# Changing a minibinder against ferrous iron transport protein A

An arginine projects from a strand of our target, ferrous iron transport protein A from Paracoccaceae, placing a positive charge beside a patch of leucines and methionines. An 80-residue minibinder is modelled against this site.

Target: MQAERFPLAMAPVGQLLTVITLAGGTGMRRRMSEMGIIPGCRVRVLRAERTGPVLVALGEGRLALGQDISRRIFVTTAQA

Starting binder: MKKELVKAVKEVFKKYKVEIEILKADEEDGSAFVTVRVLRGEKLEKESDDVILDIVKDIEKKMGQDITQKFNNVGIPIRN

Here is the predicted structure of the unmutated complex.
């Protein structure tokens, strides 16, 4: 399964994505894991601005990811 | 810092007339992580995605820091 990965911050609206990895320290990754962002999970971008948070659908909820965090989440397109 | 985060979150949600319960509010590596349960909020039920971003952006402005915020699936639309 070798698809190009890119930061979530660069993902198009409406795109279904699979999380590949998170950059950052253990604490950051643990916080994101507690919110449901782990390798293999599926998210869909609902709203995004050039600067500012990225809103994703994650399971049964909505998650607004800050700009710094969204640059640290690396994803690929689902259904590659 | 946690008390200030909780206060800012409550103030902003009150501005949007959205009733919430804050389930978790933490800081890690210069970023804030907040999980809320929406109890009541007509705007979130009808135009939720844009309102969510506006709320998060207002909280970021008030705190002067990056915010990642999870909305649990109570009283708001989810998925796709």
């Amino acid at each position: 399964m070798q698809a190009e990965r890119f930061p979530l911050a660069m993902a198009p609206v409406g795109q279904l994505l699979t999380v590949i990895t998170l950059a950052g320290g253990t604490g950051m990754r643990r916080r994101m894991s507690e919110m449901g962002i782990i390798p293999g999970c599926r998210v869909r971008v609902l709203r995004a601005e050039r600067t500012g948070p990225v809103l994703v659908a994650l399971g049964e909820g909505r998650l607004a990811l800050g700009q710094d965090i969204s640059r640290r989440i690396f994803v690929t397109t689902a259904q590659a | 810092m946690k008390k200030e985060l909780v206060k800012a979150v409550k103030e902003v949600f009150k501005k949007y007339k959205v009733e919430i319960e804050i389930l978790k509010a933490d800081e890690e590596d210069g970023s804030a992580f907040v999980t809320v349960r929406v109890l009541r909020g007509e705007k979130l039920e009808k135009e939720s995605d844009d309102v969510i971003l506006d709320i998060v952006k207002d909280i970021e402005k008030k705190m002067g820091q990056d915010i990642t915020q999870k909305f649990n699936n109570v009283g708001i639309p989810i998925r796709n």

Every structure and effect on binding here is computed, not measured. Each step is compared with the baseline, the best design so far, and changes carry forward only when they improve on it.

## Step 1: E47M/I76L

Binder E47 has no steady partner, and I76 grazes target R62. What is the predicted net effect on binding?

Result: Essentially none. M47 makes a backbone hydrogen bond to target R62, while L76 has no lasting contact.

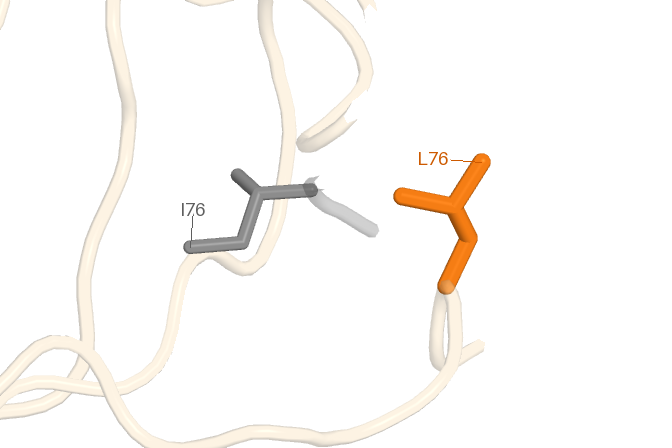
I76L, with the old binder overlaid on the new pose, the old side chain gray and the new orange; target residues, blue elsewhere, are too distant to draw. Only one of the repeated predictions is pictured each time, with dashes for its possible hydrogen bonds; the description keeps to bonds found in a majority of the models.

## Step 2: D49Y/D66N/T68I/I78L

Binder D49 forms salt bridges with target R47 and R62, loop residues D66 and T68 hydrogen-bond to target backbone, and I78 brushes target G59. Is predicted binding preserved, improved or reduced?

Result: Reduced. I68 reaches more hydrophobic residues but loses its hydrogen bond, and Y49 gives up both bridges. The extra packing may not repay these combined losses.

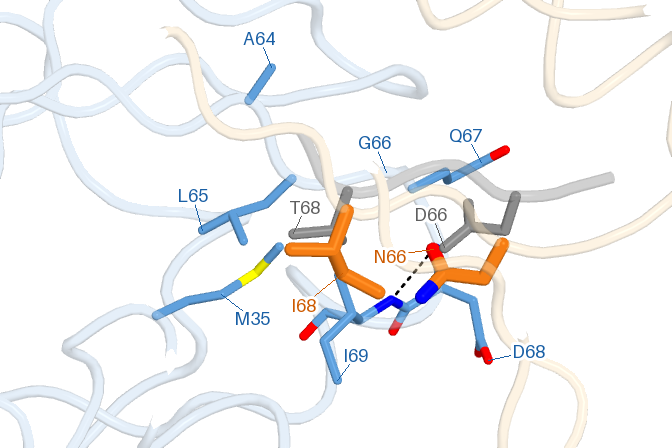
T68I and D66N near target M35, L65, G66, D68 and I69.

## Step 3: L53F/K57N/E60Y

On the binder's second helix, L53 lies against target R47, P53 and L55, K57 pairs with target E49, and E60 skims the surface. Is this likely to hurt the interaction?

Result: No, it probably stays the same. Both new rings broaden the packing, perhaps offsetting lost salt bridges to target E49 and R47.

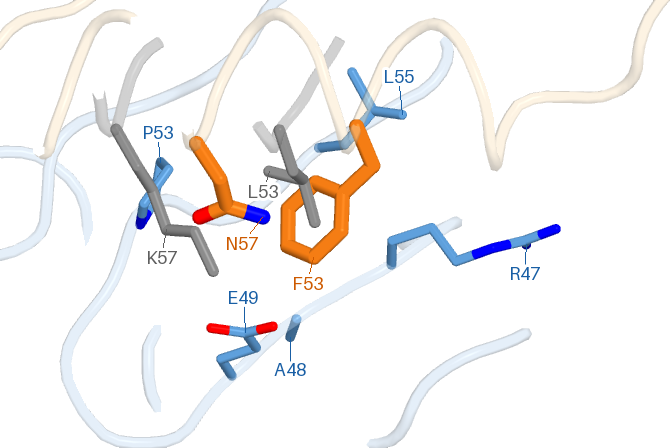
L53F and K57N near target R47, E49, P53 and L55.

## Step 4: S31H/L44Y/E47M/P77L

Binder S31, on the second strand, only brushes target M28, D68 and I69; the other three lack steady contacts. How is the computed favourability of binding affected?

Result: It goes up, giving a new baseline. The pose shifts, and H31 rests against all three target residues, hydrogen-bonding to D68. L77, on the third strand, meets target M35 and L63, M47's backbone bonds to target R62, and Y44 makes glancing contact. Better hydrophobic coverage plausibly helps, though no single change can take credit.

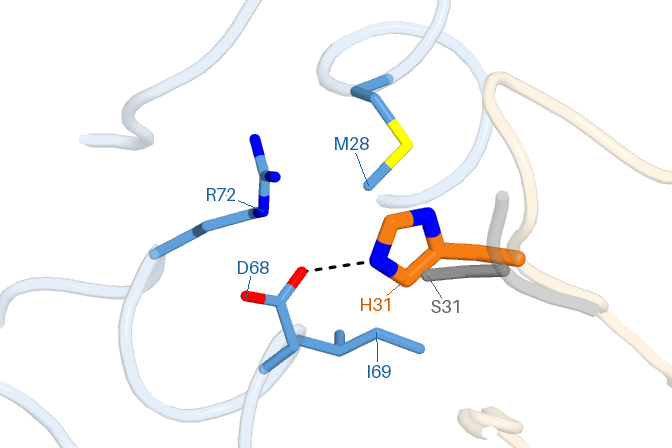
S31H near target M28, D68, I69 and R72.

## Step 5: D58E/Q65E/V74L

Binder helix residues D58 and Q65 have no steady partners, while V74 shares a backbone hydrogen bond with target G66. What is the predicted net effect?

Result: A gain in binding, and this becomes the baseline. L74 keeps that bond and neither glutamate finds a partner, so the contacts do not explain the gain.

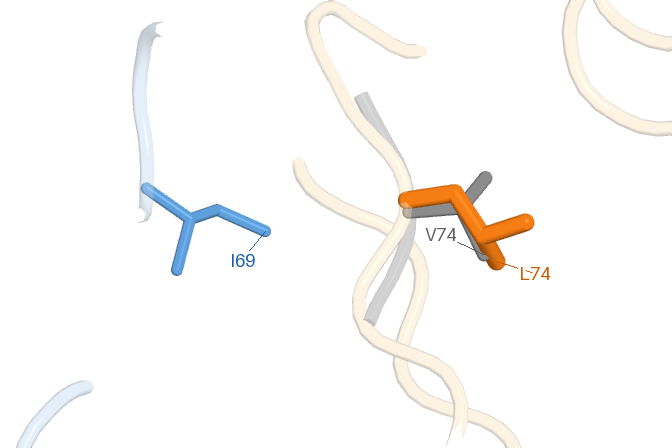
V74L near target I69.

## Step 6: D26Q/F33W/I78H

Binder D26 touches target R31, F33 nestles among target M28, R31, M32, M35 and I69, and I78 bonds backbone to backbone with target R62. Is modelled binding preserved, improved or reduced?

Result: Reduced. W33 loses target M28, Q26 hardly makes contact, and H78 drops the backbone bond. Tryptophan may fit this patch less well.

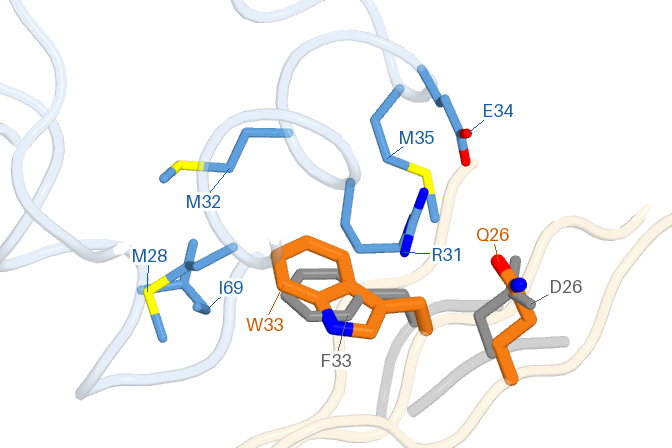
F33W and D26Q near target M28, R31, E34 and M35.

## Step 7: H31S/E58D/L74K/L77V

Binder H31 and L74 hydrogen-bond to target D68 and G66 respectively, L77 covers target M35 and L63, and E58 has no partner. Is the interaction likely to suffer?

Result: Yes, a large loss is predicted. In a different pose, S31 touches target R31 instead, K74 loses its bond, and V77 reaches only target M35. Smaller side chains at 31 and 77 may anchor the binder poorly.

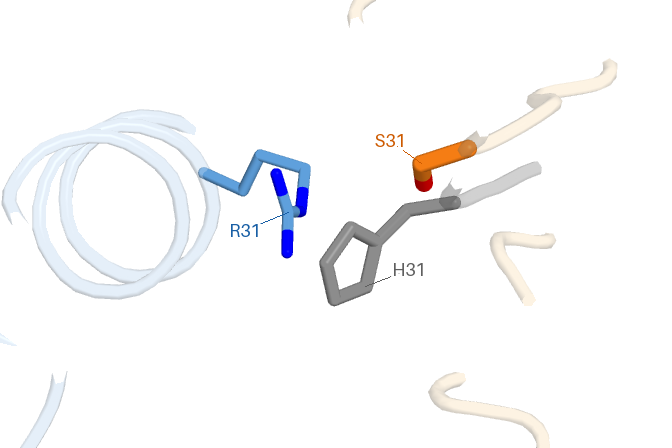
H31S near target R31, with the old binder overlaid on the new pose.

## Step 8: F33N/L53N/I78D

Binder F33 occupies the methionine patch, L53 contacts target R47 and P53, and I78 bonds to target R62's backbone. What happens to the computed favourability of binding?

Result: It falls sharply. The pose shifts, N33 nearly leaves the surface, and N53 loses target P53. D78 trades its backbone bond for a salt bridge to target R62, apparently too little to replace the buried hydrophobic surface.

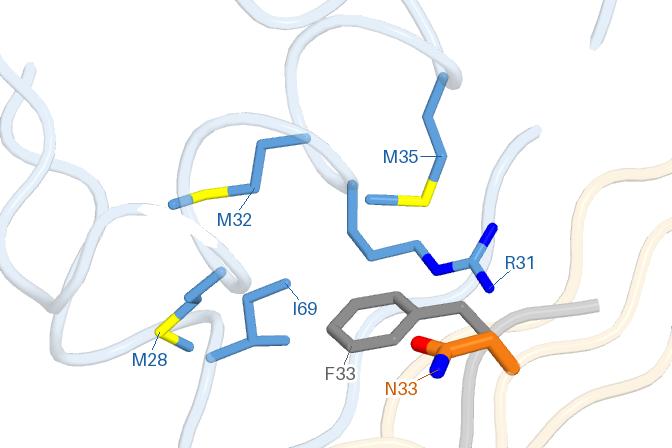
F33N near target M28, R31, M32, M35 and I69.

## Step 9: D26G/N73G

Binder D26 touches target R31 but lies near the like-charged target E34. Loop residue N73 hydrogen-bonds to the backbone of target Q67, D68 and I69. What net effect is expected?

Result: A predicted gain in binding, and both glycines join the baseline. Each makes only faint contact, while binder E27 gains a backbone bond to target R31. Reduced repulsion or greater backbone freedom may outweigh the lost bonds.

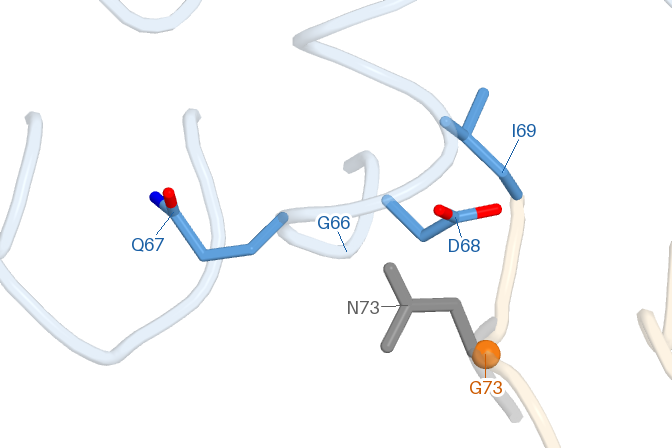
N73G near target G66, Q67, D68 and I69.

## Step 10: F33L/L74F/I78E

Binder F33 covers target M28, R31, M35 and I69, while L74 and I78 pair with the backbone of target G66 and R62. Is predicted binding preserved, improved or reduced?

Result: Greatly reduced. L33 misses target M35 and I69, and E78 disengages. F74 now bonds to target A64, and binder I76 to target R62, suggesting that the third strand has slipped by two residues.

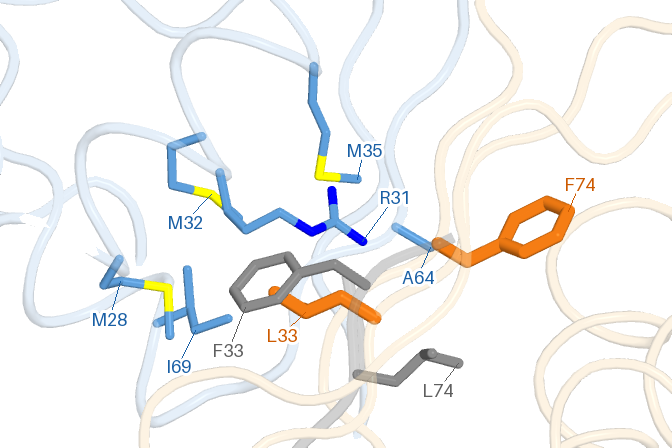
F33L and L74F near target M28, R31, M35, A64 and I69.

## Step 11: H31S/L77I/I78V

Binder H31 contacts target M28, D68 and I69, L77 meets target M35 and L63, and I78 holds target R62's backbone. Are these changes likely to hurt?

Result: Yes, predicted binding is much weaker. I77 and V78 retain their partners, but S31 keeps only target I69. That points toward the missing histidine, without isolating it.

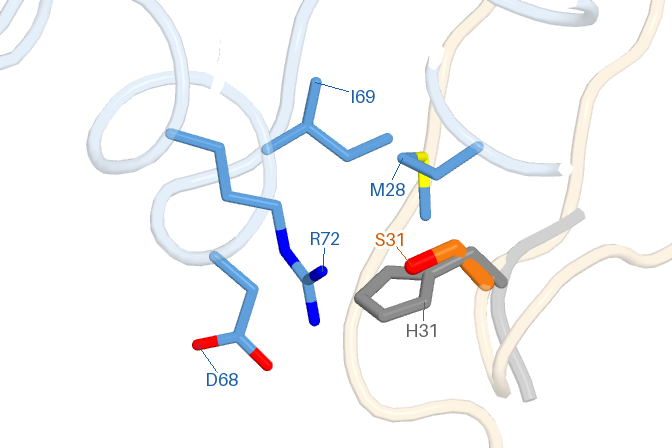
H31S near target M28, D68, I69 and R72.

## Step 12: I52L/I78R

Binder helix residue I52 leans on target L55 and R62, and I78 bonds to that arginine's backbone. How does the computed favourability of binding respond?

Result: It drops steeply. L52 keeps the same partners, but R78 bonds to target E60's backbone and brings positive charge near target R62. Repulsion and altered strand pairing are plausible causes.

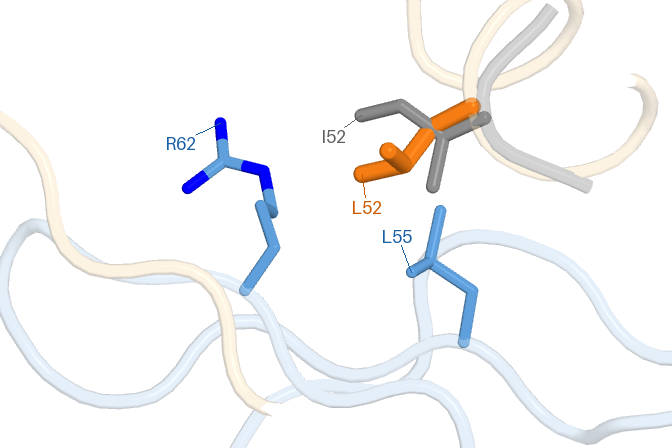
I52L near target L55 and R62.

## Step 13: E28Y/D49E/D50K/L77W

Binder E28 touches target G27, M28 and R31, D49 and D50 both pair with target R47, and L77 covers target M35 and L63. What is the predicted net effect?

Result: A loss in binding. Y28 and W77 keep their neighbours, but E49 and K50 form no salt bridges. Reversing a charge beside target R47 may contribute.

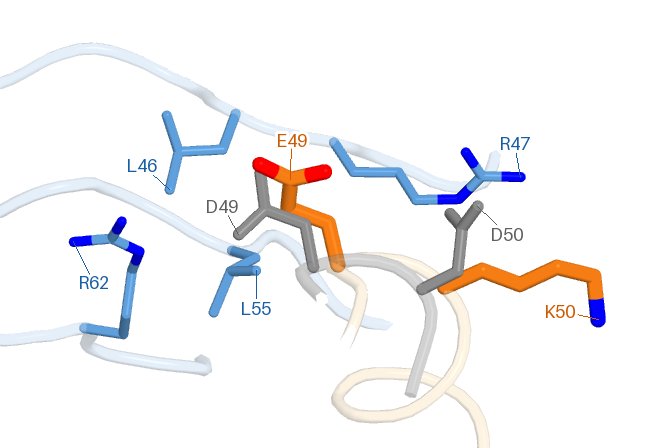
D49E and D50K near target L46, R47, L55 and R62.

## Step 14: E28H/L74R/L77F

Binder E28 lies against target G27, M28 and R31, L74 bonds to target G66, and L77 contacts target M35 and L63. Is modelled binding preserved, improved or reduced?

Result: Much reduced. H28 retains only target G27, R74 keeps its backbone bond, and F77 spreads onto target G61 and R62. Binder D49 loses its bridge to target R47, so the added bulk may disturb the wider fit.

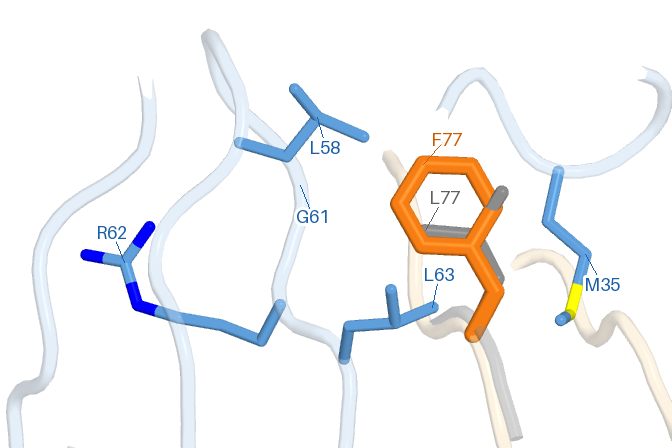
L77F near target M35, G61, R62 and L63.

## Step 15: H31M/D49V/K57H/I78Y

Binder H31 and I78 hydrogen-bond to target D68 and R62, D49 bridges target R47 and R62, and K57 pairs with target E49. Is this likely to weaken the interaction?

Result: Yes, the predicted loss is large. All those polar links vanish, although M31 and V49 still touch the target. Packing alone seems unable to replace them all.

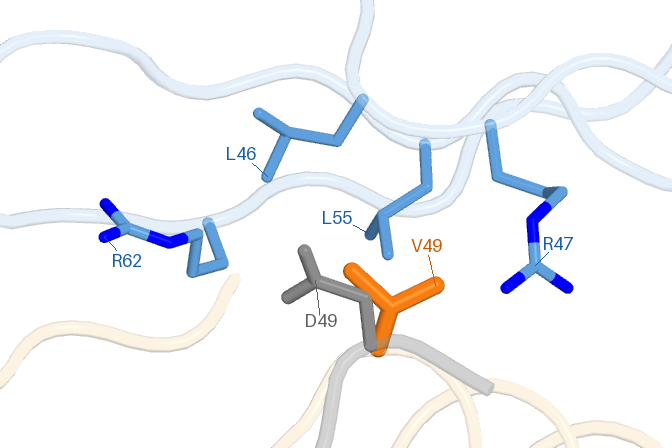
D49V near target L46, R47, L55 and R62.

## Step 16: E28H/D49V/I76V

Binder E28 touches target G27, M28 and R31, D49 bridges target R47 and R62, and I76 pairs with target A64. How is the computed favourability of binding affected?

Result: It is about the same, so the baseline stays. H28 loses target R31, V49 still touches target R47 and L55, and V76 keeps its backbone bond. D49's salt bridges appear dispensable here.

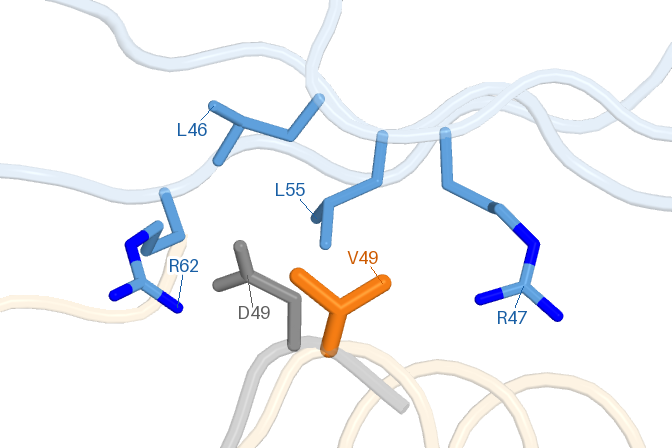
D49V beside target L46, R47, L55 and R62.

## Step 17: G26D/H31E/G75S/L77I

Binder G26 and G75 only skim the target, H31 bonds to target D68, and L77 covers target M35 and L63. What net effect is predicted?

Result: A loss in binding. D26 bridges to target R31 and S75 bonds to target G66, but I77 loses target L63. D26 and E31 also approach target E34 and D68 respectively, probably adding repulsion.

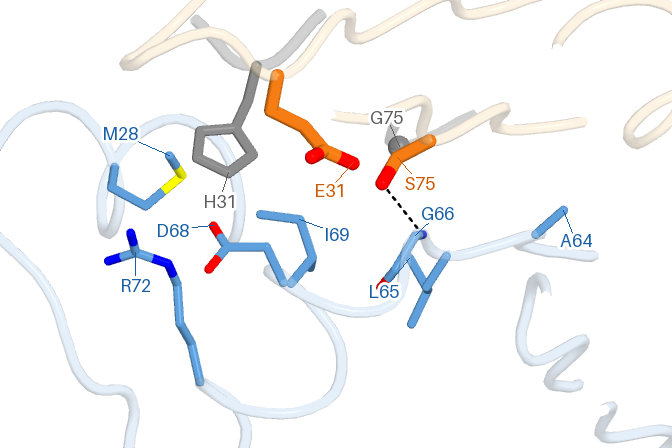
H31E and G75S near target L65, G66, D68 and I69.

## Step 18: H31T/L74K/L77I/I78N

Binder H31 contacts target M28, D68 and I69, while L74, L77 and I78 line up along target G66, L63 and R62. Is predicted binding preserved, improved or reduced?

Result: Greatly reduced. The pose shifts, T31 keeps only target I69, and the three strand positions largely disengage, suggesting that the strand pairing has loosened.

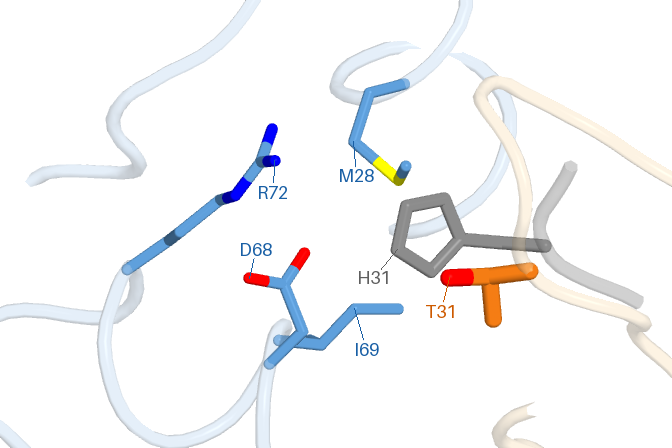
H31T near target M28, D68, I69 and R72.

## What this target wants

The best design comes from step 9 and is predicted to bind far better than the start, with a confidently modelled interface. It carries D26G/S31H/L44Y/E47M/D58E/Q65E/N73G/V74L/P77L.

Final binder: MKKELVKAVKEVFKKYKVEIEILKAGEEDGHAFVTVRVLRGEKYEKMSDDVILDIVKEIEKKMGEDITQKFNGLGILIRN

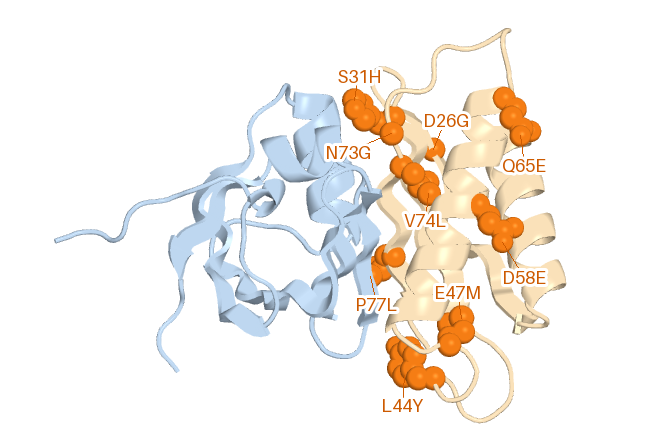
The final complex, with the target pale blue, the binder pale orange and side chains that differ from the start as orange spheres.

The predictions favor a binder strand whose L74, I76 and I78 pair with the backbone of target G66, A64 and R62, with leucine at 77 covering target M35 and L63. They also favor phenylalanine at binder position 33 on the methionine patch, and histidine at 31, which both packs and hydrogen-bonds to target D68. On the binder helix, hydrophobic I52, L53 and V56 cover the area around target P53 and L55, flanked by salt bridges, some apparently replaceable.

Because changes came in groups, individual preferences remain inferences. The predictions argue against shrinking binder positions 31 or 33, replacing L77 or I78 even conservatively, and placing like charges beside target E34, R47, R62 or D68.